# Nanobody mutations against UPF0102 protein CO173_00725

The target was UPF0102 protein CO173_00725, from the Parcubacteria group.

Target sequence: MDLRRIFGNKAEDLTAKYLQNKGLKIIAKQYRSRFGEIDLIALDGSEVVFVEVKARKTSDFGFPEESVTASKIEKIIAVGDKFLKEKNWLLKPWRIDVVAITFGKTELEFNHIEGVGE

Starting nanobody, numbered sequentially along the chain: QVQLQESGGGLVQAGGSLRLSCAASEHPSSRYRLGWFRQAPGKEREFVAAIPSYGDYTYYADSVKGRFTISRDNAKRTQYLQMSSLKPEDTAVYYCAAFNNSRRRGDPESNEYWGQGTQVTVSS

Co-folded model of the target and the binder:
Amino acid sequence: MDLRRIFGNKAEDLTAKYLQNKGLKIIAKQYRSRFGEIDLIALDGSEVVFVEVKARKTSDFGFPEESVTASKIEKIIAVGDKFLKEKNWLLKPWRIDVVAITFGKTELEFNHIEGVGE
Amino acid sequence: QVQLQESGGGLVQAGGSLRLSCAASEHPSSRYRLGWFRQAPGKEREFVAAIPSYGDYTYYADSVKGRFTISRDNAKRTQYLQMSSLKPEDTAVYYCAAFNNSRRRGDPESNEYWGQGTQVTVSS
């Protein structure tokens, strides 16, 4: 059994449950275009949320905001544009969120950062 | 701040073609879509076409689909609207725009920039 594969798959599933418990509706997982992939897409009311999941086994440092490179942001936007086009959602409001999940020995910690940018 | 300047408007016969250009003082971020809106006298401003500033998924209003083509040249910070098979009902002031429907933490304000408009008049 490859713990890294289970770790990655589990991180996305756990994040989906976490966001659902916060009132978001998950509407897509691992959505792809030629520009890349978005881990999760959710609705927060009328707002579309493109979610980047970051998973770690242990971390005691870092700022509350998990960094996402400008290059990754641009890829998420390009993939999200395909999703918005397919839904005919030109004017629908949207944002990019990061959810960092840390697997501790006995507990999970989530850090949800809404509306990240460059 | 991004400043937008349209050019290429004018008088044209029905069935004719016209190409509008819109130059930007600086490239807006990848979150913005570039686009065109138009407003006829006594009517509300309406959407015409949009293209992302990065990527290639274009949008068109049903009334112009198949007749108008939006494009961009990022090196020149310029977007274009090629208008063909023009009809008198296309007569309007055309505004280029850069608009952004995204929300970013700490972003207080304006998600749109507008040009001053260029007149297109299609005679019958």
């Amino acid at each position: 059994m490859d713990l890294r594969r289970i770790f990655g798959n589990k991180a996305e599933d756990l994040t989906a449950k976490y966001l659902q418990n916060k009132g978001l509706k998950i509407i897509a997982k691992q959505y792809r275009s030629r520009f890349g992939e978005i881990d999760l897409i959710a609705l927060d009311g009328s707002e579309v949320v493109f979610v980047e999941v970051k998973a770690r086994k242990t971390s005691d440092f870092g700022f509350p905001e998990e960094s996402v490179t400008a290059s990754k942001i641009e890829k998420i936007i390009a993939v999200g544009d395909k999703f918005l086009k397919e839904k005919n959602w030109l004017l629908k409001p949207w944002r990019i969120d990061v959810v960092a999940i840390t697997f501790g020995k006995t507990e999970l910690e989530f850090n949800h950062i809404e509306g990240v940018g460059e | 701040q991004v400043q937008l300047q349209e050019s290429g408007g004018g008088l044209v016969q029905a069935g004719g073609s016209l190409r509008l250009s819109c130059a930007a003082s600086e490239h807006p971020s990848s979150r913005y879509r570039l686009g065109w809106f138009r407003q006829a006298p006594g009517k509300e401003r309406e959407f015409v076409a949009a293209i992302p500033s990065y990527g290639d998924y274009t949008y068109y209003a049903d009334s112009v689909k198949g007749r108008f083509t939006i494009s961009r040249d990022n090196a020149k910070r310029t977007q274009y609207l090629q208008m063909s098979s023009l009809k008198p009902e296309d007569t309007a002031v055309y505004y280029c725009a850069a608009f952004n429907n995204s929300r970013r933490r700490g972003d207080p304000e304006s998600n749109e920039y507008w040009g001053q408009g260029t007149q297109v008049t299609v005679s019958s």

Nothing was tested in the laboratory; all structures and effects on binding were model predictions.

## Phenylalanine in place of Asn101

Phenylalanine in place of Asn101, in the binder's CDR3, was predicted to be deleterious. The asparagine had rested against target Leu91 and formed a backbone-to-backbone hydrogen bond with target Trp94. The mutant could not be placed reliably, perhaps because a bulky ring did not fit where the chains ran so close. The starting design remained the baseline.

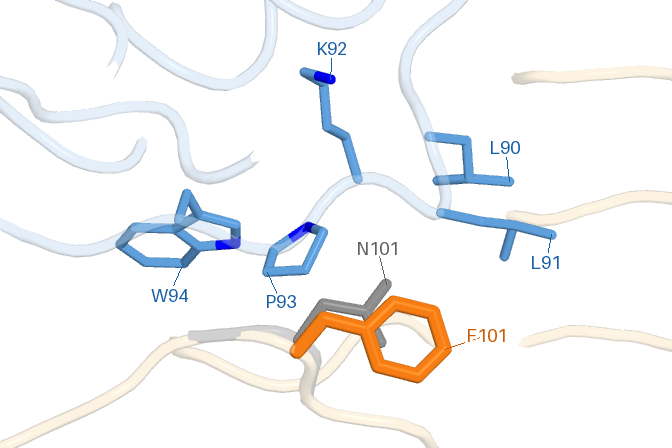
Phenylalanine (orange) in place of Asn101 (gray), with target residues Leu90 to Trp94 in blue. The close-ups each come from a single predicted structure, whose polar contacts are dashed; the text goes by what most predictions agree on, which may be fewer bonds.

## Tyrosine in place of Ser30, aspartate in place of Tyr59

With tyrosine in place of Ser30 in CDR1 and aspartate in place of Tyr59 in CDR2, predicted affinity fell sharply. Ser30 had only grazed target Glu74 and Ile77, whereas Tyr59 had lain against target Lys85 and Leu90 and hydrogen-bonded to the Lys85 backbone. No dependable complex emerged. Losing the ring at 59 was a plausible cause, though neither mutation was tested alone.

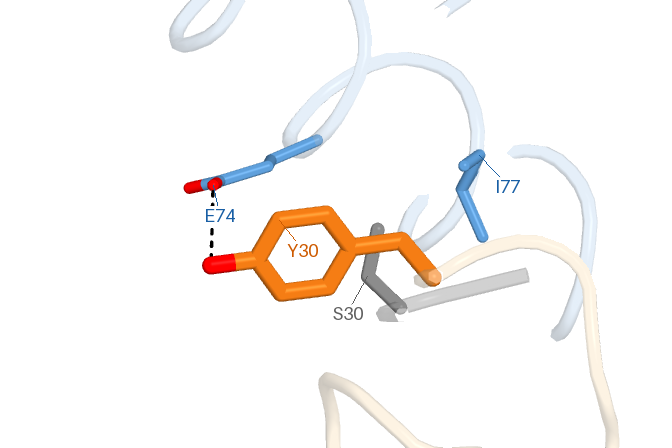
Tyrosine in place of Ser30, with target Glu74 and Ile77.

## Isoleucine in place of Arg31, serine in place of Tyr57

The design with isoleucine in place of Arg31 and serine in place of Tyr57 ranked lower. In CDR1, Arg31 had leaned on target Trp94 and hydrogen-bonded to the backbone of target Val116. In CDR2, Tyr57 had covered target Phe35, Asp81, Lys82 and Lys85. Both replacements were smaller, but the binding mode was too uncertain to show which mattered.

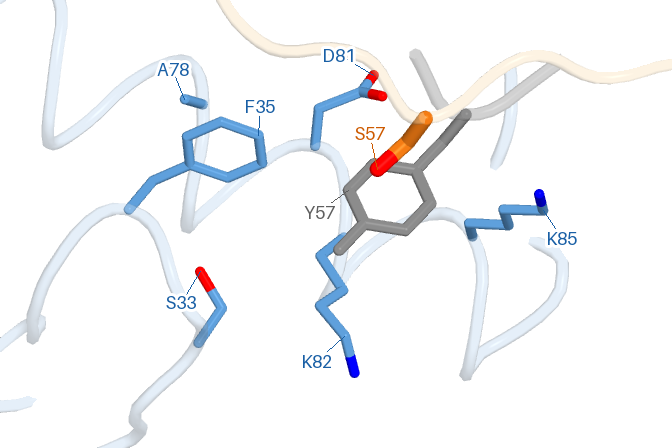
Serine in place of Tyr57, with target Phe35, Asp81, Lys82 and Lys85.

## Arginine in place of Tyr59, histidine in place of Ser102

Arginine in place of Tyr59, together with histidine in place of Ser102, gave a much poorer predicted binder with no trustworthy orientation. Arginine may have put an unwelcome positive charge beside target Lys85. Histidine may have been too large for the CDR3 site where serine had nestled against target Trp94.

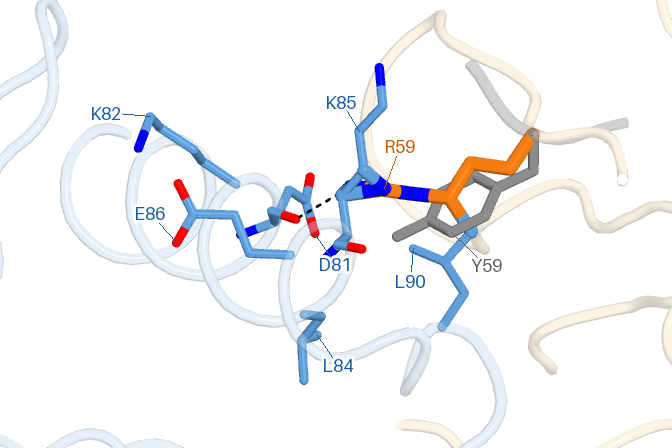
Arginine in place of Tyr59, with target Asp81, Lys85 and Leu90.

## Tryptophan in place of Ser53, glutamate in place of Tyr57

Tryptophan in place of Ser53 and glutamate in place of Tyr57, both in CDR2, were together predicted to boost binding. Position 53 made no lasting target contact before or after. Glu57 gave up the tyrosine's contact with target Phe35 but still lay against Asp81, Lys82 and Lys85 on the helix. Its negative charge may have suited those lysines, although no salt bridge appeared and an indirect effect of Trp53 remained possible. This design became the baseline.

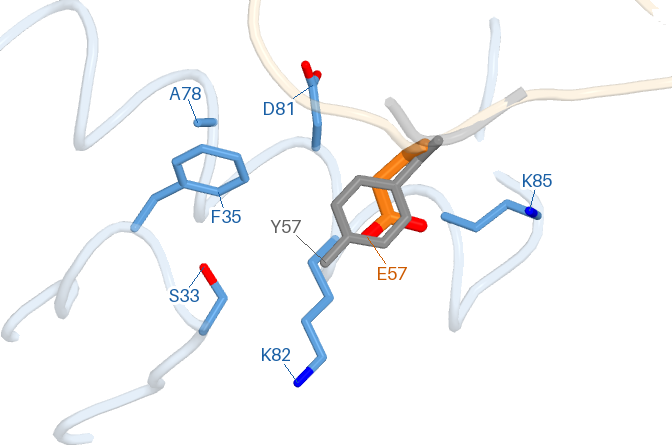
Glutamate in place of Tyr57, with target Phe35, Asp81, Lys82 and Lys85.

## Glutamine in place of Ser29

Predicted affinity fell with glutamine in place of Ser29. This CDR1 serine had made no persistent contact, and the longer glutamine merely brushed target Glu118. The contacts did not explain the loss, and the baseline kept its serine.

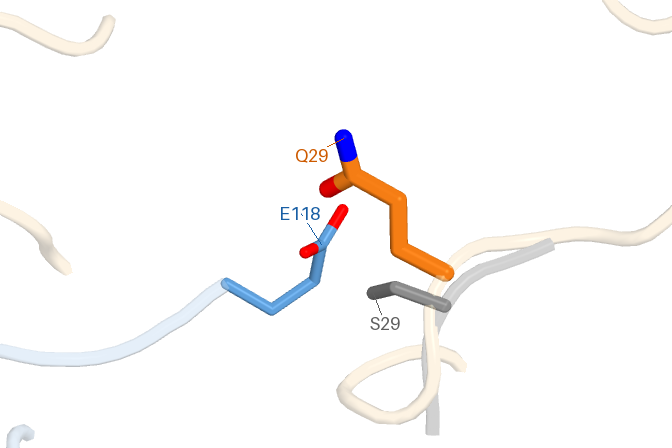
Glutamine in place of Ser29, with target Glu118.

## Leucine in place of Ser29, lysine in place of Tyr59

Leucine in place of Ser29, combined with lysine in place of Tyr59, was predicted to be strongly deleterious. The model found no convincing arrangement. Ser29 had no steady contact to lose, while lysine removed the ring that had rested on target Lys85 and Leu90. Acidic and basic replacements had now both accompanied large losses, suggesting a need for tyrosine's flat surface, though a second mutation was always present.

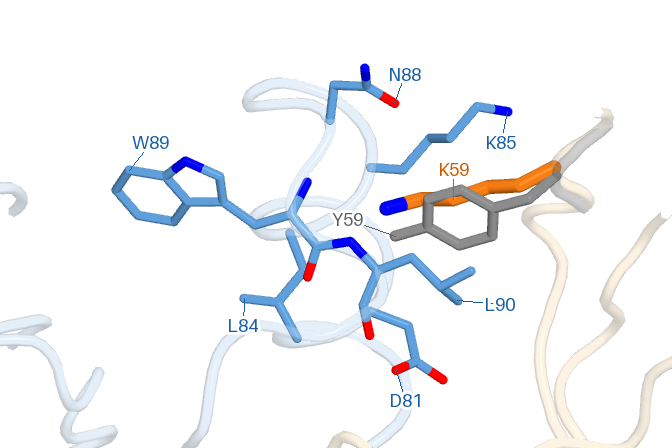
Lysine in place of Tyr59, laid onto the earlier design's pose, with target Lys85, Asn88 and Leu90.

## Valine in place of Ser102

Valine in place of Ser102 ranked far lower and left the complex poorly defined. A hydrophobic side chain might have seemed a natural partner for target Trp94. The result suggested instead that the site needed serine's small size, its hydroxyl, or the loop shape it allowed.

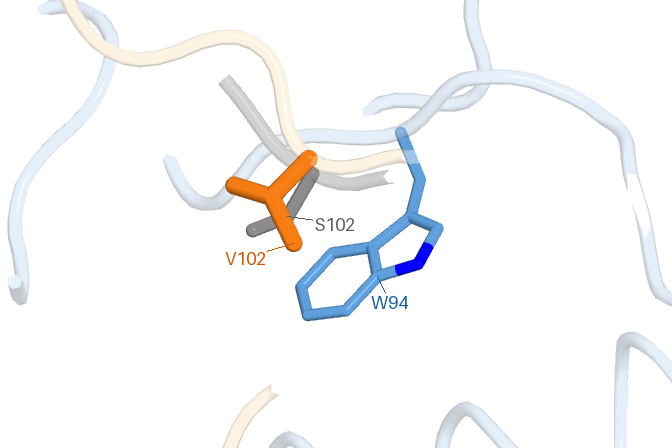
Valine in place of Ser102, with target Trp94.

## Tyrosine in place of Asn101, leucine in place of Arg103

Tyrosine in place of Asn101 and leucine in place of Arg103 were predicted to diminish binding greatly. Both original residues had bonded through their backbones to target Trp94, and Arg103 had formed salt bridges with target Glu47 and Glu114. No reliable structure resulted. Leucine could not supply that charge pairing, and tyrosine may have crowded position 101, as suspected for phenylalanine.

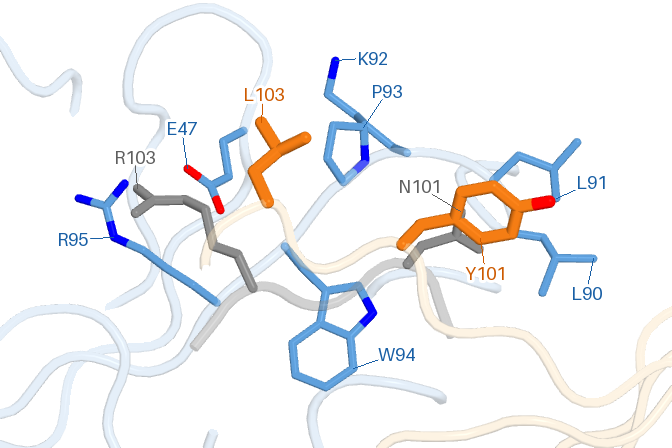
Tyrosine in place of Asn101 and leucine in place of Arg103, with target Glu47 and Leu90 to Arg95.

## Glycine in place of Asn101

Glycine in place of Asn101 made a far poorer predicted binder, whose position on the target was uncertain. Glycine had no side chain to set against target Leu91, and its flexibility may have loosened the backbone pairing with target Trp94. Together with the aromatic variants, this pointed to a side chain of modest size.

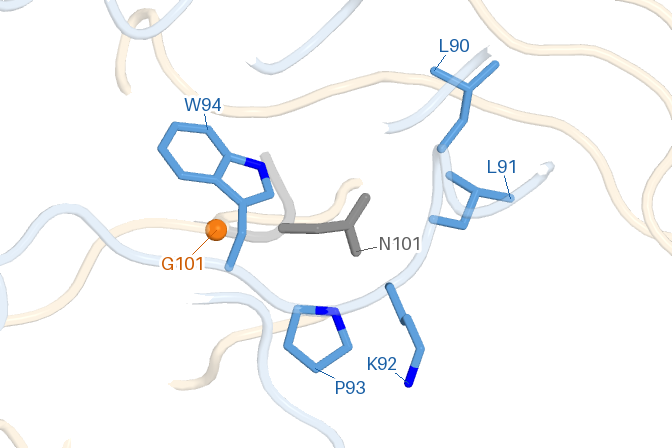
Glycine in place of Asn101, with target Leu90 to Trp94.

## Tryptophan in place of Ser30, alanine in place of Ser102

With tryptophan in place of Ser30 and alanine in place of Ser102, predicted affinity dropped steeply and no credible complex was found. Tryptophan added bulk where serine had skimmed target Glu74 and Ile77, while alanine removed the hydroxyl of the residue beside target Trp94. Either could have been responsible.

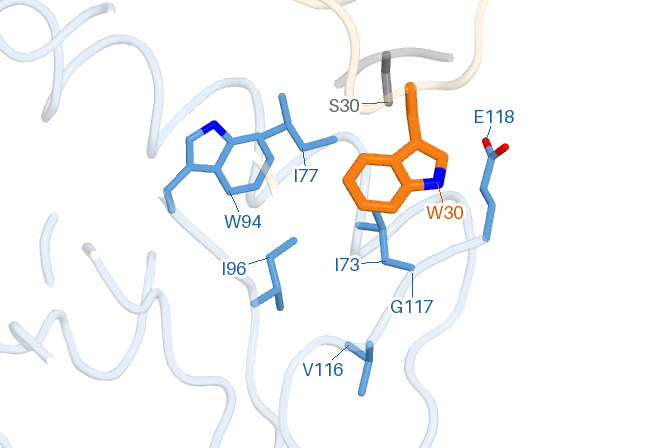
Tryptophan in place of Ser30, with target Ile73, Ile77 and Trp94.

## Tyrosine in place of Arg31, asparagine in place of Gly55

Tyrosine in place of Arg31, paired with asparagine in place of Gly55, ranked much lower. Tyr31 lay against target Ile77 and Glu118, without the arginine's links to Trp94 and Val116. Asn55 kept the glycine's faint contact with target Phe35 and also brushed Ala78. Elsewhere, binder Arg33 lost its packing and hydrogen bond with target Leu90. The packing gained, including binder Phe37 against target Leu91, apparently did not compensate.

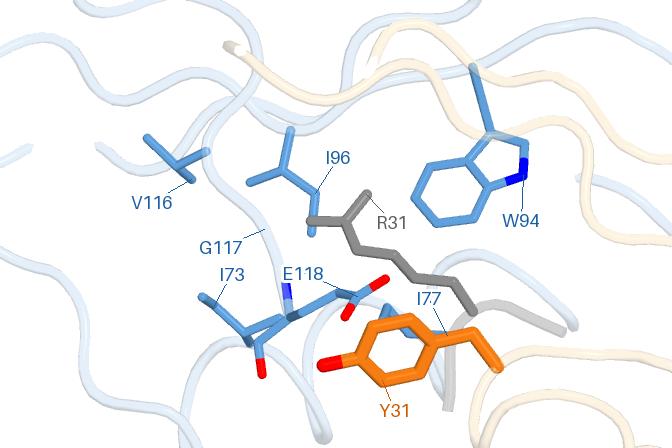
Tyrosine in place of Arg31, with target Ile77, Trp94, Val116 and Glu118.

## Isoleucine in place of Arg31, serine in place of Arg105

Isoleucine in place of Arg31 and serine in place of Arg105 were together predicted to be neutral. Neither new residue held a steady contact, so the links to target Trp94 and Val116 at position 31 and the backbone bond to target Gly115 at position 105 disappeared. The binder shifted, and its Thr58 lost a backbone bond to target Lys85. In possible compensation, binder Tyr32 met target Trp94 and binder Glu57 formed a salt bridge with target Lys82. The baseline was unchanged.

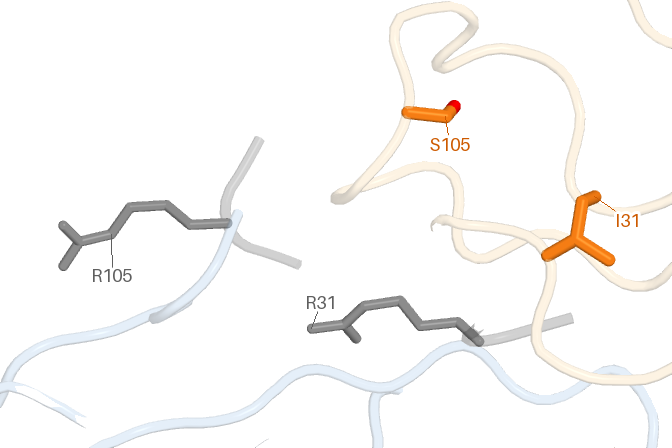
Isoleucine in place of Arg31 and serine in place of Arg105, with the old binder laid onto the new pose and no target residue near enough to draw.

## Asparagine in place of Pro52, glutamate in place of Asp107

Predicted affinity rose with asparagine in place of Pro52 and glutamate in place of Asp107. Proline, which cannot donate a hydrogen bond, had scarcely reached target Asp81; asparagine both packed against it and hydrogen-bonded to it. Binder Ser30 and Tyr54 also gained hydrogen bonds to target Glu74, although binder Asp56 lost its salt bridge with target Arg34. Position 107 had no stable contact in either form, making Asn52 the likelier, but unproven, contributor. Both mutations entered the baseline.

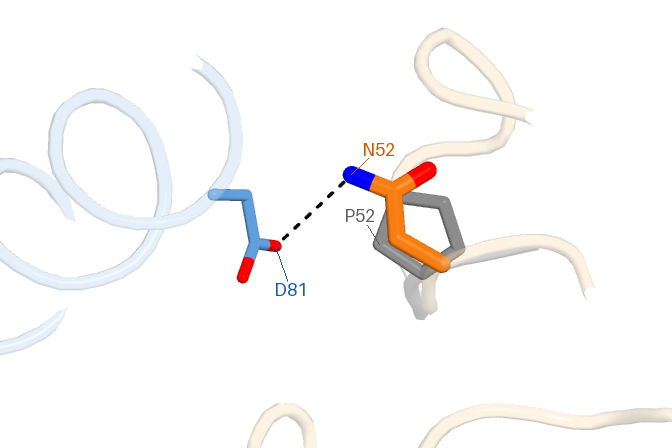
Asparagine in place of Pro52, with target Asp81.

## Arginine in place of Ser102

Arginine in place of Ser102 was predicted to diminish binding severely. It lay against target Trp94 and hydrogen-bonded to the backbone of target Val116, but binder Arg31 lost those same contacts, and binder Ser30 lost its bond to target Glu74. The long side chain seemed to compete with CDR1 for an occupied site, reinforcing the case for serine.

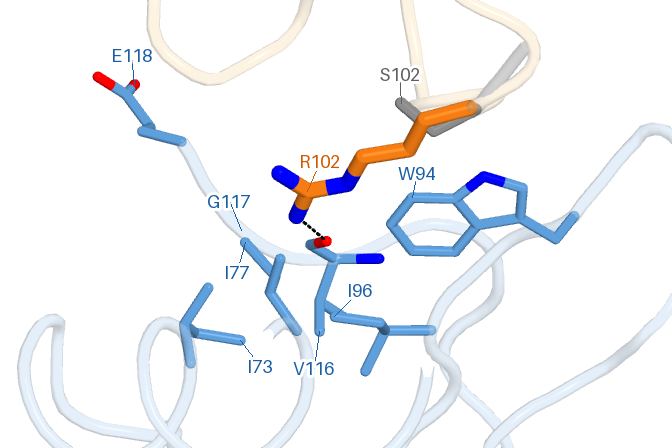
Arginine in place of Ser102, with target Ile77, Trp94 and Val116.

## Arginine in place of Ser102, leucine in place of Arg103

The design with arginine in place of Ser102 and leucine in place of Arg103 ranked far below the baseline. Arg102 again took over the contacts of binder Arg31, which now bonded to the backbone of target Glu118. Leu103 kept the backbone pairing with target Trp94 and touched Glu47 and Pro93. It removed a like charge near target Arg95, but also the salt bridges to Glu47 and Glu114. Because Arg102 alone had caused a large drop, leucine's share was unclear.

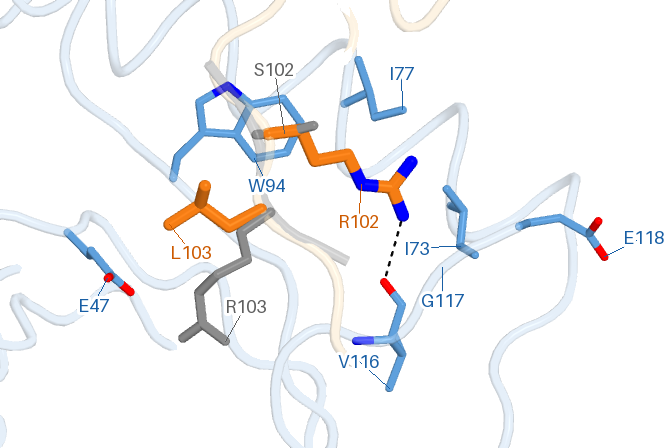
Arginine in place of Ser102 and leucine in place of Arg103, with target Glu47, Trp94, Val116 and Glu118.

## Threonine in place of Asn101

Threonine in place of Asn101 was predicted to be beneficial. It preserved the packing against target Leu91 and the backbone pairing with Trp94, and added a hydrogen bond to the backbone of target Lys92. Compact, polar and suited to extended chain, threonine probably supplied the support that glycine lacked without the bulk of an aromatic ring. It was carried into the baseline.

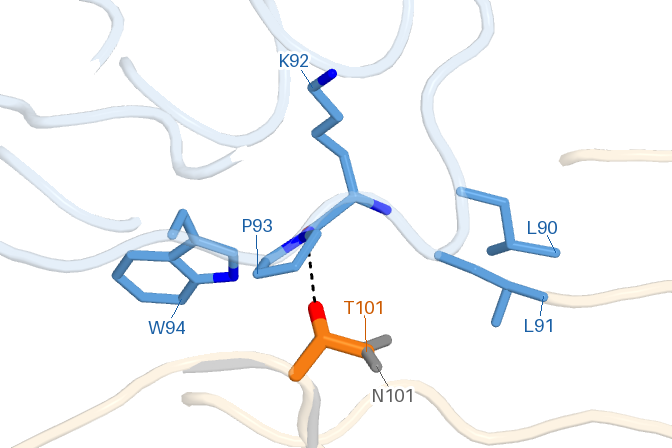
Threonine in place of Asn101, with target Leu91, Lys92 and Trp94.

## Arginine in place of Ser30, aspartate in place of Asn111

Arginine in place of Ser30 and aspartate in place of Asn111 left predicted affinity about the same. Arg30 replaced the serine's hydrogen bond to target Glu74 with packing and a salt bridge, while binder Tyr54 lost a hydrogen bond to that glutamate. The changes may have cancelled out. Position 111 made no sustained contact either way, and neither mutation was kept.

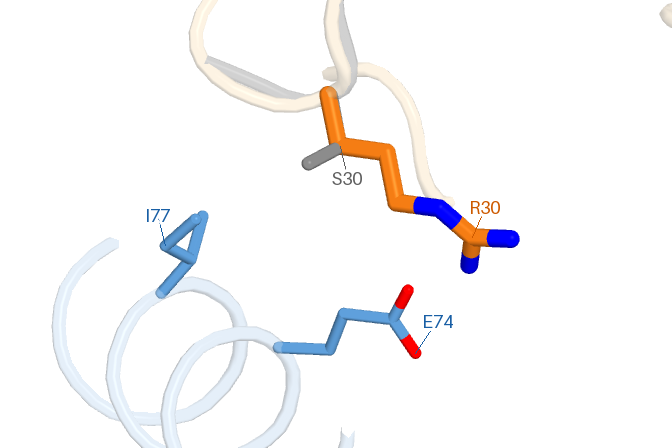
Arginine in place of Ser30, with target Glu74 and Ile77.

## The resulting design and the target's preferences

The best design carried asparagine in place of Pro52, tryptophan in place of Ser53, glutamate in place of Tyr57, threonine in place of Asn101 and glutamate in place of Asp107. It was a far better predicted binder than the start, with a confidently modelled interface.

Final sequence: QVQLQESGGGLVQAGGSLRLSCAASEHPSSRYRLGWFRQAPGKEREFVAAINWYGDETYYADSVKGRFTISRDNAKRTQYLQMSSLKPEDTAVYYCAAFNTSRRRGEPESNEYWGQGTQVTVSS

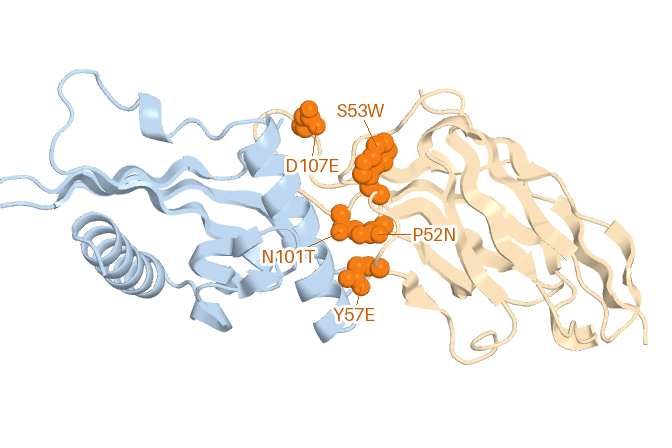
The final complex, with the target in pale blue, the binder in pale orange and side chains differing from the start as orange spheres.

Along the target's Leu91 to Trp94 stretch, the predictions favored close backbone pairing with CDR3: threonine at binder position 101, serine at 102, and arginine at 103 to reach target Glu47 and Glu114. Binder Phe47, Tyr59 and Phe99 provided aromatic surfaces for target Leu90.

Along the target helix, the predictions favored polar partners: hydrogen-bond donors at binder positions 30, 52 and 54 for target Glu74 and Asp81, binder Arg33 paired with Asp81, and glutamate at 57 beside target Lys82 and Lys85. Several of these preferences rested on retained contacts or paired mutations.

The predictions argued most directly against phenylalanine or glycine at 101, valine or arginine at 102, and glutamine at 29. Less directly, they disfavored charged replacements for Tyr59 and aromatic residues at 30 or 31.